The target was a Cro/C1-type HTH DNA-binding domain-containing protein from Eubacteriales.

Target sequence: MKAYEVIKKYIDDNGIKYSHVADSIGMPRELLRRSLEGTRALKADEFIKICTVLSLDLDKFDQEQEKASA

Starting nanobody, numbered sequentially along the chain: QVQLVESGGGLVQAGGSLRLSCAASGRTSNIKITGWFRQAPGKERDIVAAIKSDRPSTYYADSVKGRFTISRDNAKNTVYLQMNSLKPEDTAVYYCNAVYQEEGEPRFPDSWGQGTQVTVSS

Here is the predicted structure of the unmutated complex.
């Protein structure tokens, strides 16, 4: 799974509001929505901040990348 | 509230190694994640590696996996990037970033260092 798909799934599965995440990192809500829908590339600094807000273990993304790179 | 200073960049031949340091000062206990980013001329800044402050949870970009290692020394408030088997495409300005949160605050601001140049010649 791509990084934005992992983030989107976590948010949806846990009932978290997109507005909460966007506001927490100072990101416009529409840009976050587009990034989680895959119509806008998520920037690298946004990715790290989102992982921080959601308290995600970074190895969730390493596992997905490791699988894709095999 | 958090200040970052990078060091350790320089010129190195392909196949060589460098260790970058990111020294943090200020309210360093509030740091949640520290990351290394790089920006080559004409390119967007991209993530290289990241490490969480509270546990050994790390992230590496595919292009650096197996060659770069991120680590943390809490006593020195310093995060390192050990770069081995360097390639010309690793040439970039490397930036340190820390995401932090004050107790009881809903926001997650970040701080950037000034950057350190890494140049890998063939």
């Amino acid at each position: 799974m791509k990084a934005y798909e992992v983030i989107k799934k976590y948010i949806d599965d846990n009932g978290i509001k997109y507005s909460h995440v966007a506001d927490s990192i100072g990101m416009p809500r529409e840009l976050l929505r587009r990034s989680l829908e895959g119509t806008r590339a998520l920037k690298a600094d946004e990715f790290i901040k989102i992982c921080t807000v959601l308290s995600l273990d970074l190895d969730k993304f390493d596992q997905e990348q490791e699988k894709a790179s095999a | 509230q958090v200040q970052l200073v990078e060091s350790g960049g320089g010129l190195v031949q392909a196949g060589g190694s460098l260790r970058l340091s990111c020294a943090a000062s200020g309210r360093t206990s509030n740091i949640k994640i520290t990351g290394w980013f790089r920006q080559a001329p004409g390119k967007e800044r991209d993530i290289v590696a990241a490490i969480k402050s509270d546990r050994p949870s790390t992230y590496y970009a595919d292009s650096v996996k197996g060659r770069f290692t991120i680590s943390r020394d809490n006593a020195k408030n310093t995060v390192y990037l050990q770069m081995n088997s360097l390639k010309p495409e690793d040439t970039a300005v490397y930036y340190c970033n820390a995401v932090y949160q004050e107790e009881g605050e809903p926001r997650f601001p970040d701080s950037w260092g000034q950057g350190t140049q890494v140049t890998v010649s063939s």

Every structure and effect reported here was predicted by computation rather than measured.

The first step changed R to L at position 55, in CDR2, and the binder was predicted to bind much like its parent, the best design so far. R55 had formed a salt bridge with the target's D57, whereas leucine made no steady contact, so the bridge appeared dispensable. The parent was retained.

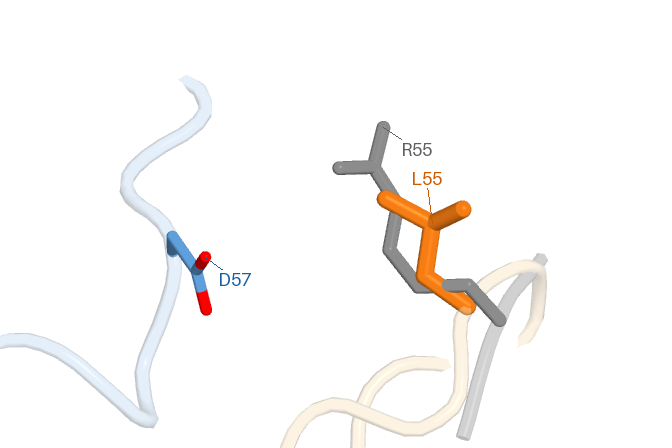
R to L at position 55 near target D57, with the old side chain gray, the new one orange and target residues blue. Only one of the repeated predictions is pictured each time, with dashes for its possible hydrogen bonds; some don't hold up in repeat predictions, and the text doesn't count them.

Changing D to Q at position 110, in CDR3, weakened predicted binding and was not kept. The aspartate had formed a salt bridge with the target's K49 while lying near the like-charged D45. Glutamine removed the charge and lengthened the side chain, but the complex could not be modelled reliably, leaving the cause uncertain.

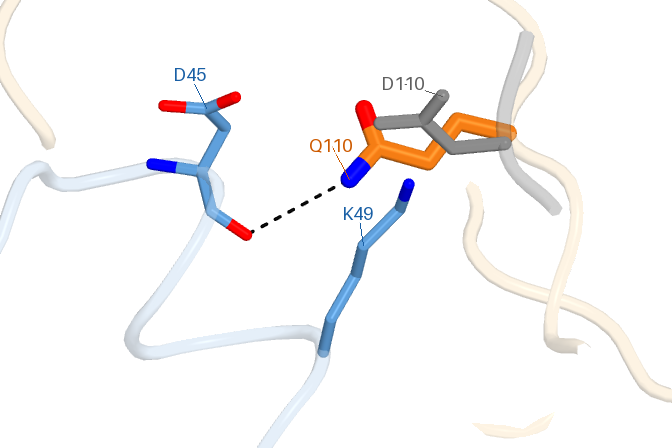
D to Q at position 110, with target D45 and K49.

With F to Y at position 108, also in CDR3, predicted affinity matched that of the parent, which stayed in place. Both rings rested against the target's S24, T52 and V53, and the backbone hydrogen bond to S24 persisted. The added hydroxyl seemed tolerated but found no partner.

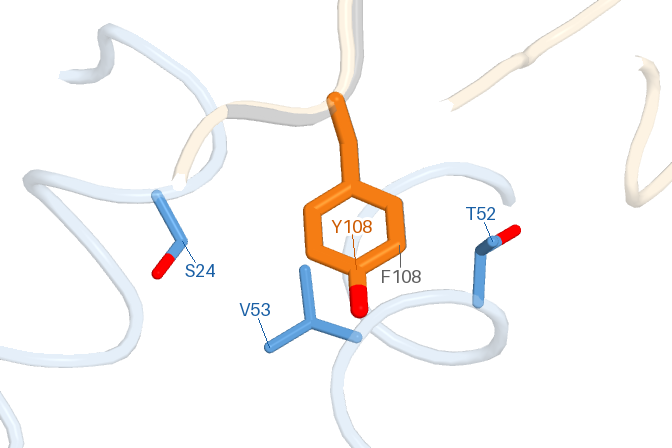
F to Y at position 108, with target S24, T52 and V53.

With D to S at position 110, the binder was expected to bind more tightly, and this design became the parent. Serine gave up the salt bridge and only grazed the target's K49. The binder's V99 now reached target I48, and its P106 met I25 and G26, although its I33 and I47 lost some packing. Since glutamine had also removed the charge, the benefit may have come from serine's small size letting the loop settle differently.

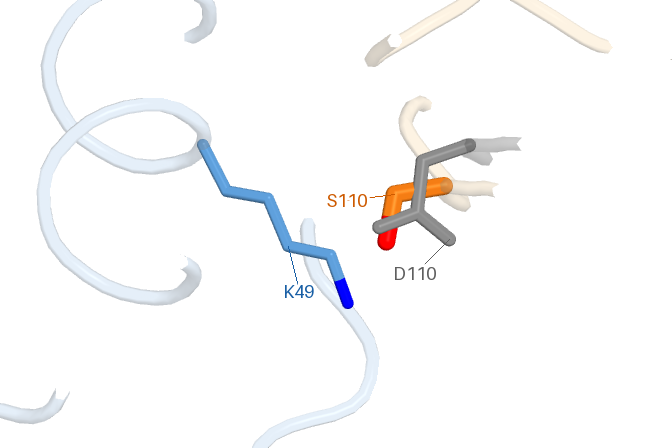
D to S at position 110, with target K49.

The next step combined I to L at position 33, E to L at 105, F to L at 108 and S to D at 110. Predicted binding was far worse, and the changes were discarded. They altered two hydrophobic contacts, removed an acid near the target's D23 and undid the favorable serine. No dependable complex emerged, and the loss could not be assigned to one change.

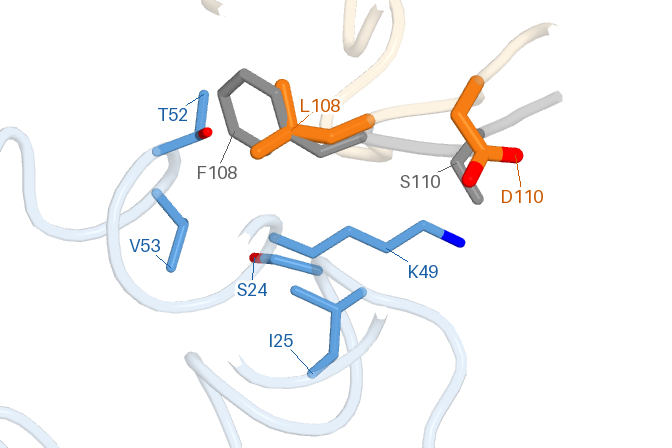
F to L at position 108 and S to D at 110, with target S24, I25, K49, T52 and V53.

Changing F to W at position 108 lowered predicted affinity sharply and was rejected. Phenylalanine had lain against the target's T52 and V53, whereas the tryptophan variant had no reliable placement. A site that accepted tyrosine was perhaps too confined for a double ring.

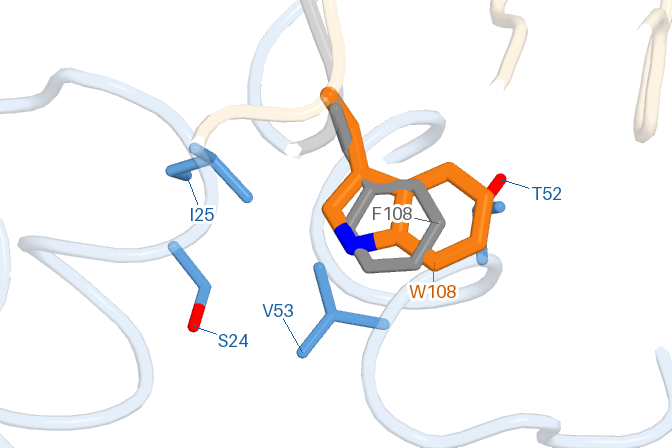
F to W at position 108, with target S24, I25, T52 and V53.

With K to R at position 32, S to G at 57, P to G at 106 and F to V at 108, the binder was expected to bind far less tightly, so the parent stood. All four original residues had touched the target, with S57 hydrogen bonding to the backbone of target L58. The glycines may have loosened the loops and valine offered less surface, but the uncertain model could not separate these effects.

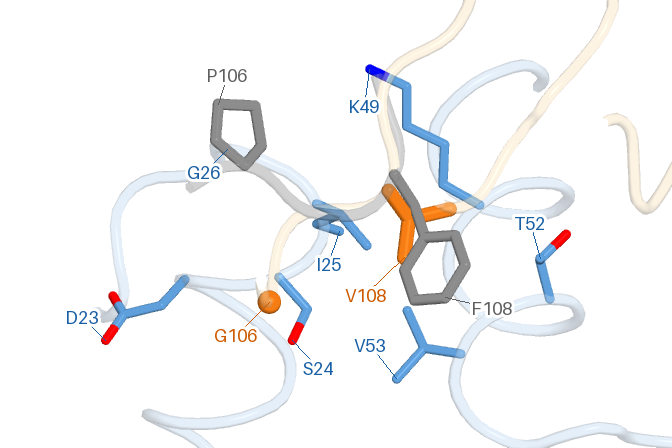
F to V at position 108 and P to G at 106, with target D23, S24, I25, G26, K49, T52 and V53.

On its own, I to L at position 33, in CDR1, gave far worse predicted binding than the parent and was dropped. Both isomers contacted the target's I48 and L58. Elsewhere, the binder's P106 lost target G26 and its I47 regained A44. These small shifts did not explain so large an effect.

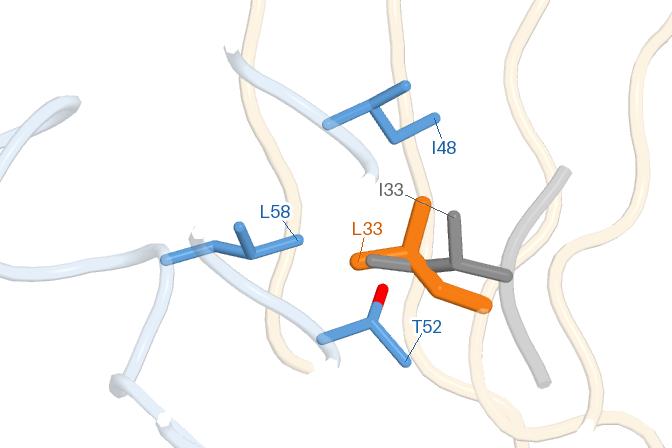
I to L at position 33, with target I48, T52 and L58.

Predicted affinity for I to Q at position 33 was likewise much reduced, and the parent was kept. The variant could not be placed with confidence. An amide probably suited the nonpolar surface of target I48 and L58 poorly, and the leucine result suggested that isoleucine's shape mattered too.

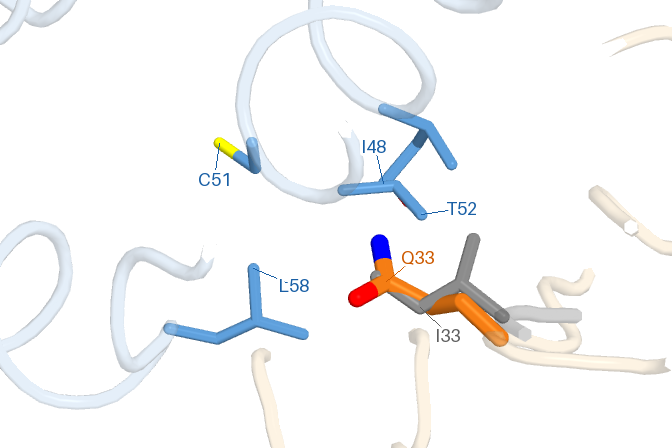
I to Q at position 33, with target I48, C51, T52 and L58.

With K to Y at position 52, in CDR2, the binder was expected to bind far more tightly, and the change was carried forward. Lysine had hydrogen bonded to the backbone of target L56 and leaned on L58. Tyrosine preserved both contacts, added a hydrogen bond to the backbone of C51 and packed against L56. Nearby, the binder's R55 traded its salt bridge for a hydrogen bond to the backbone of target S55. A rigid ring with a polar tip plausibly suited this mixture of leucines and accessible backbone.

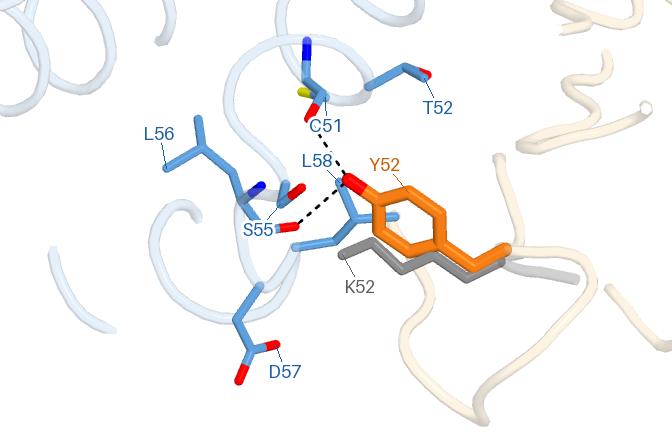
K to Y at position 52, with target C51, T52, S55, L56, D57 and L58.

Four CDR3 changes followed: V to N at position 99, E to S at 105, F to Y at 108 and P to I at 109. Together they improved predicted binding and gave a new parent. N99 kept only T52 of valine's three target partners, and S105 removed the charge near target D23, while positions 108 and 109 kept their contacts. The binder's K32 gained hydrogen bonds to target T52 and S55, and its I33 reached C51, though its P106 lost contact. This step alone could not apportion the credit.

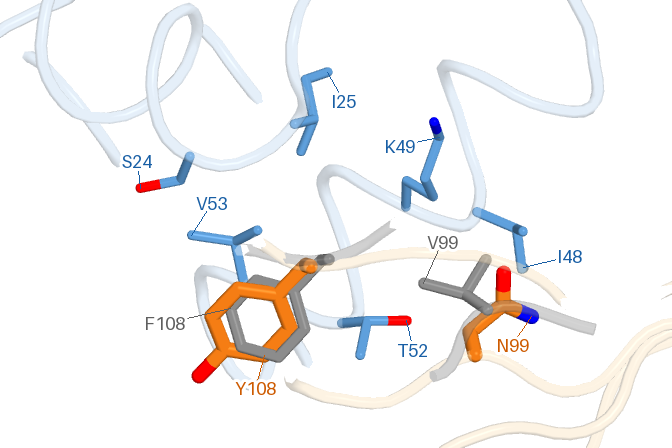
F to Y at position 108 and V to N at 99, with target S24, I25, I48, K49, T52 and V53.

Changing S to N at position 57, in CDR2, decreased predicted affinity and was not adopted. The hydrogen bond to the backbone of target L58 gave way to one with D57, and the binder's I47 and A50 lost their packing against target I48. The larger side chain may have nudged the binder away from that surface.

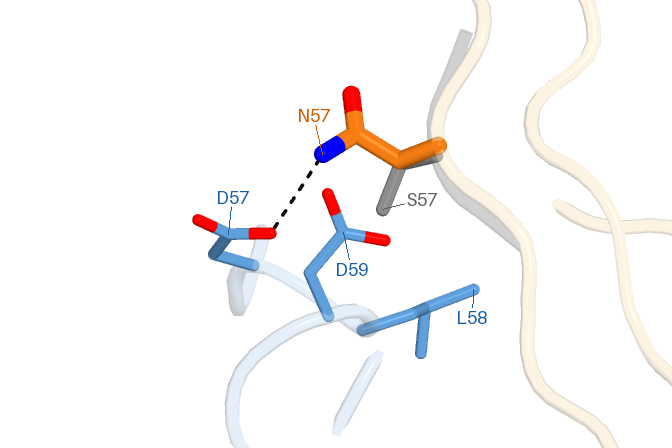
S to N at position 57, with target D57, L58 and D59.

With Y to H at position 59, also in CDR2, the binder was expected to bind about as before, so tyrosine remained. The smaller ring kept the target's L58 and F61 but lost F47, and a salt bridge between binder K65 and target D62 disappeared. Neither lost contact seemed essential.

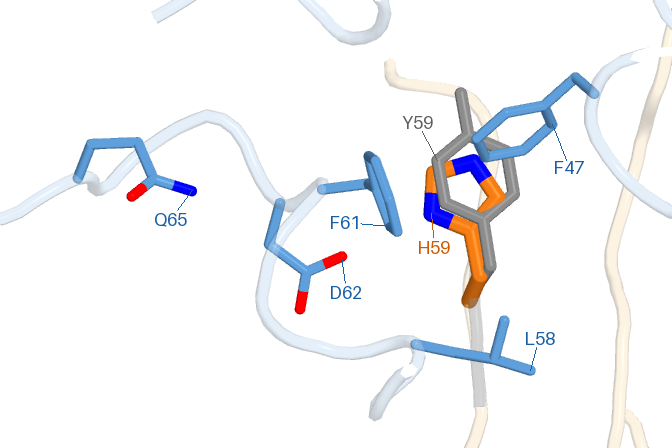
Y to H at position 59, with target F47, L58, F61, D62 and Q65.

Combining K to R at position 32, I to L at 33, Y to R at 52 and Y to M at 108 made predicted binding far worse, and the set was discarded. R32 lost lysine's hydrogen bonds, R52 lost its hold on target L56, and M108 exchanged target T52 for K49. L33 added a contact with target L58, but had been unfavorable alone in an earlier parent. Any of the four could have contributed.

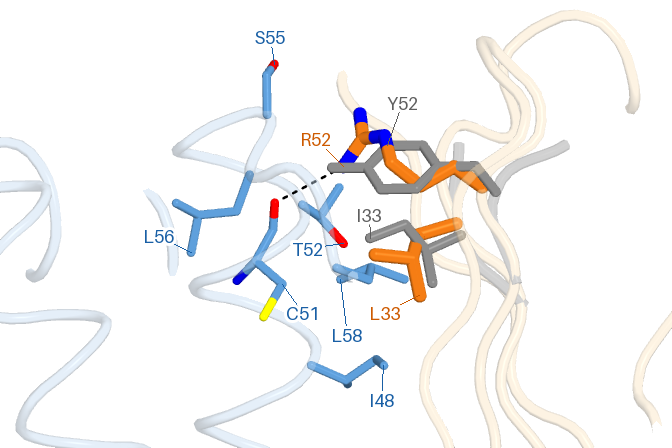
Y to R at position 52 and I to L at 33, with target I48, C51, T52, S55, L56 and L58.

Reverting N to V at position 99 reduced predicted affinity, so asparagine was retained. Valine recovered its packing against the target's I48 and K49, yet the binder's K32 lost both hydrogen bonds and its I33 lost target C51. This mirrored the earlier gains and suggested that N99 helped indirectly, by letting CDR1 sit more favorably.

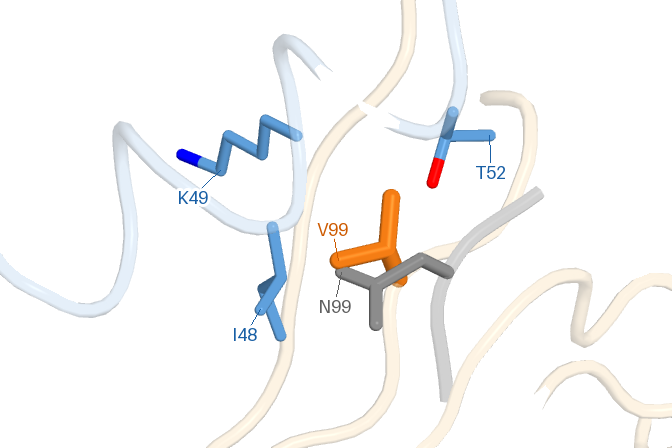
N to V at position 99, with target I48, K49 and T52.

With I to V at positions 33 and 51, Y to S at 108 and S to G at 110, the binder was expected to bind far less tightly, and the parent was kept. I51 and S110 had only brushed the target, whereas I33 and Y108 had packed around its T52. Shrinking the latter pair was a plausible cause, but no change was isolated and the complex was not reliably modelled.

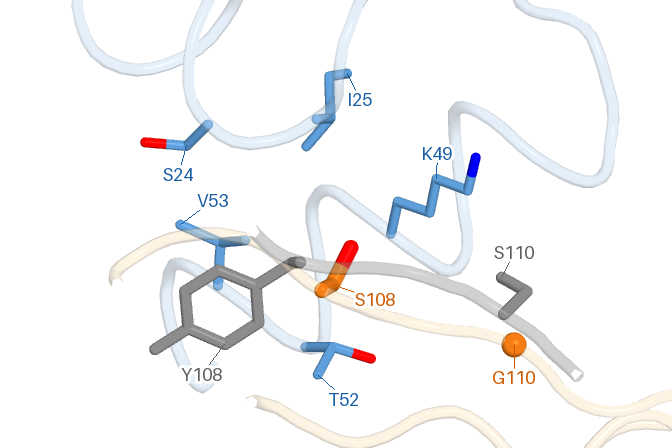
Y to S at position 108 and S to G at 110, with target S24, I25, K49, T52 and V53.

The best design therefore carried Y52, N99, S105, Y108, I109 and S110. Its interface was modelled with confidence, and it was predicted to bind far better than the starting nanobody.

Final sequence: QVQLVESGGGLVQAGGSLRLSCAASGRTSNIKITGWFRQAPGKERDIVAAIYSDRPSTYYADSVKGRFTISRDNAKNTVYLQMNSLKPEDTAVYYCNANYQEEGSPRYISSWGQGTQVTVSS

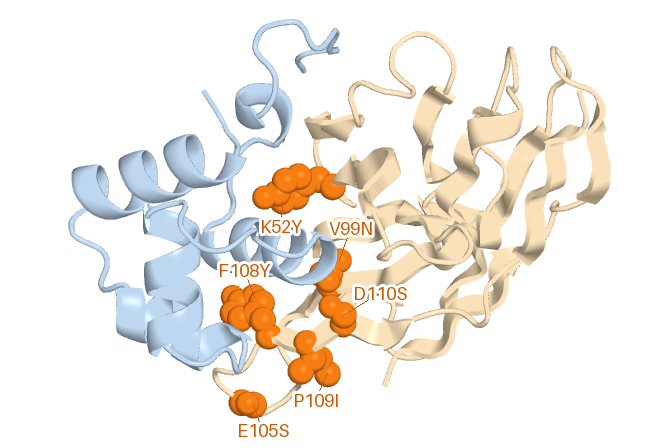
The whole final complex, with the target pale blue, the binder pale orange and side chains differing from the start as orange spheres.

Overall, the predictions favored a binder that covered the target's helical surface around I48, T52 and L58 while hydrogen bonding to the neighboring backbone. The preferred residues were isoleucine at position 33, tyrosine at 52, serine at 57 and 110, phenylalanine or tyrosine at 108, and asparagine at 99, which accompanied hydrogen bonding by the binder's K32. The binder's framework residues F37, I47 and W112 supplied further packing but were never varied, while positions 55 and 59 each tolerated a substitution. The predictions argued against leucine or glutamine at 33, asparagine at 57, valine at 99, tryptophan at 108 and glutamine at 110. Close fit and backbone hydrogen bonds appeared to matter more than the salt bridges that were tested.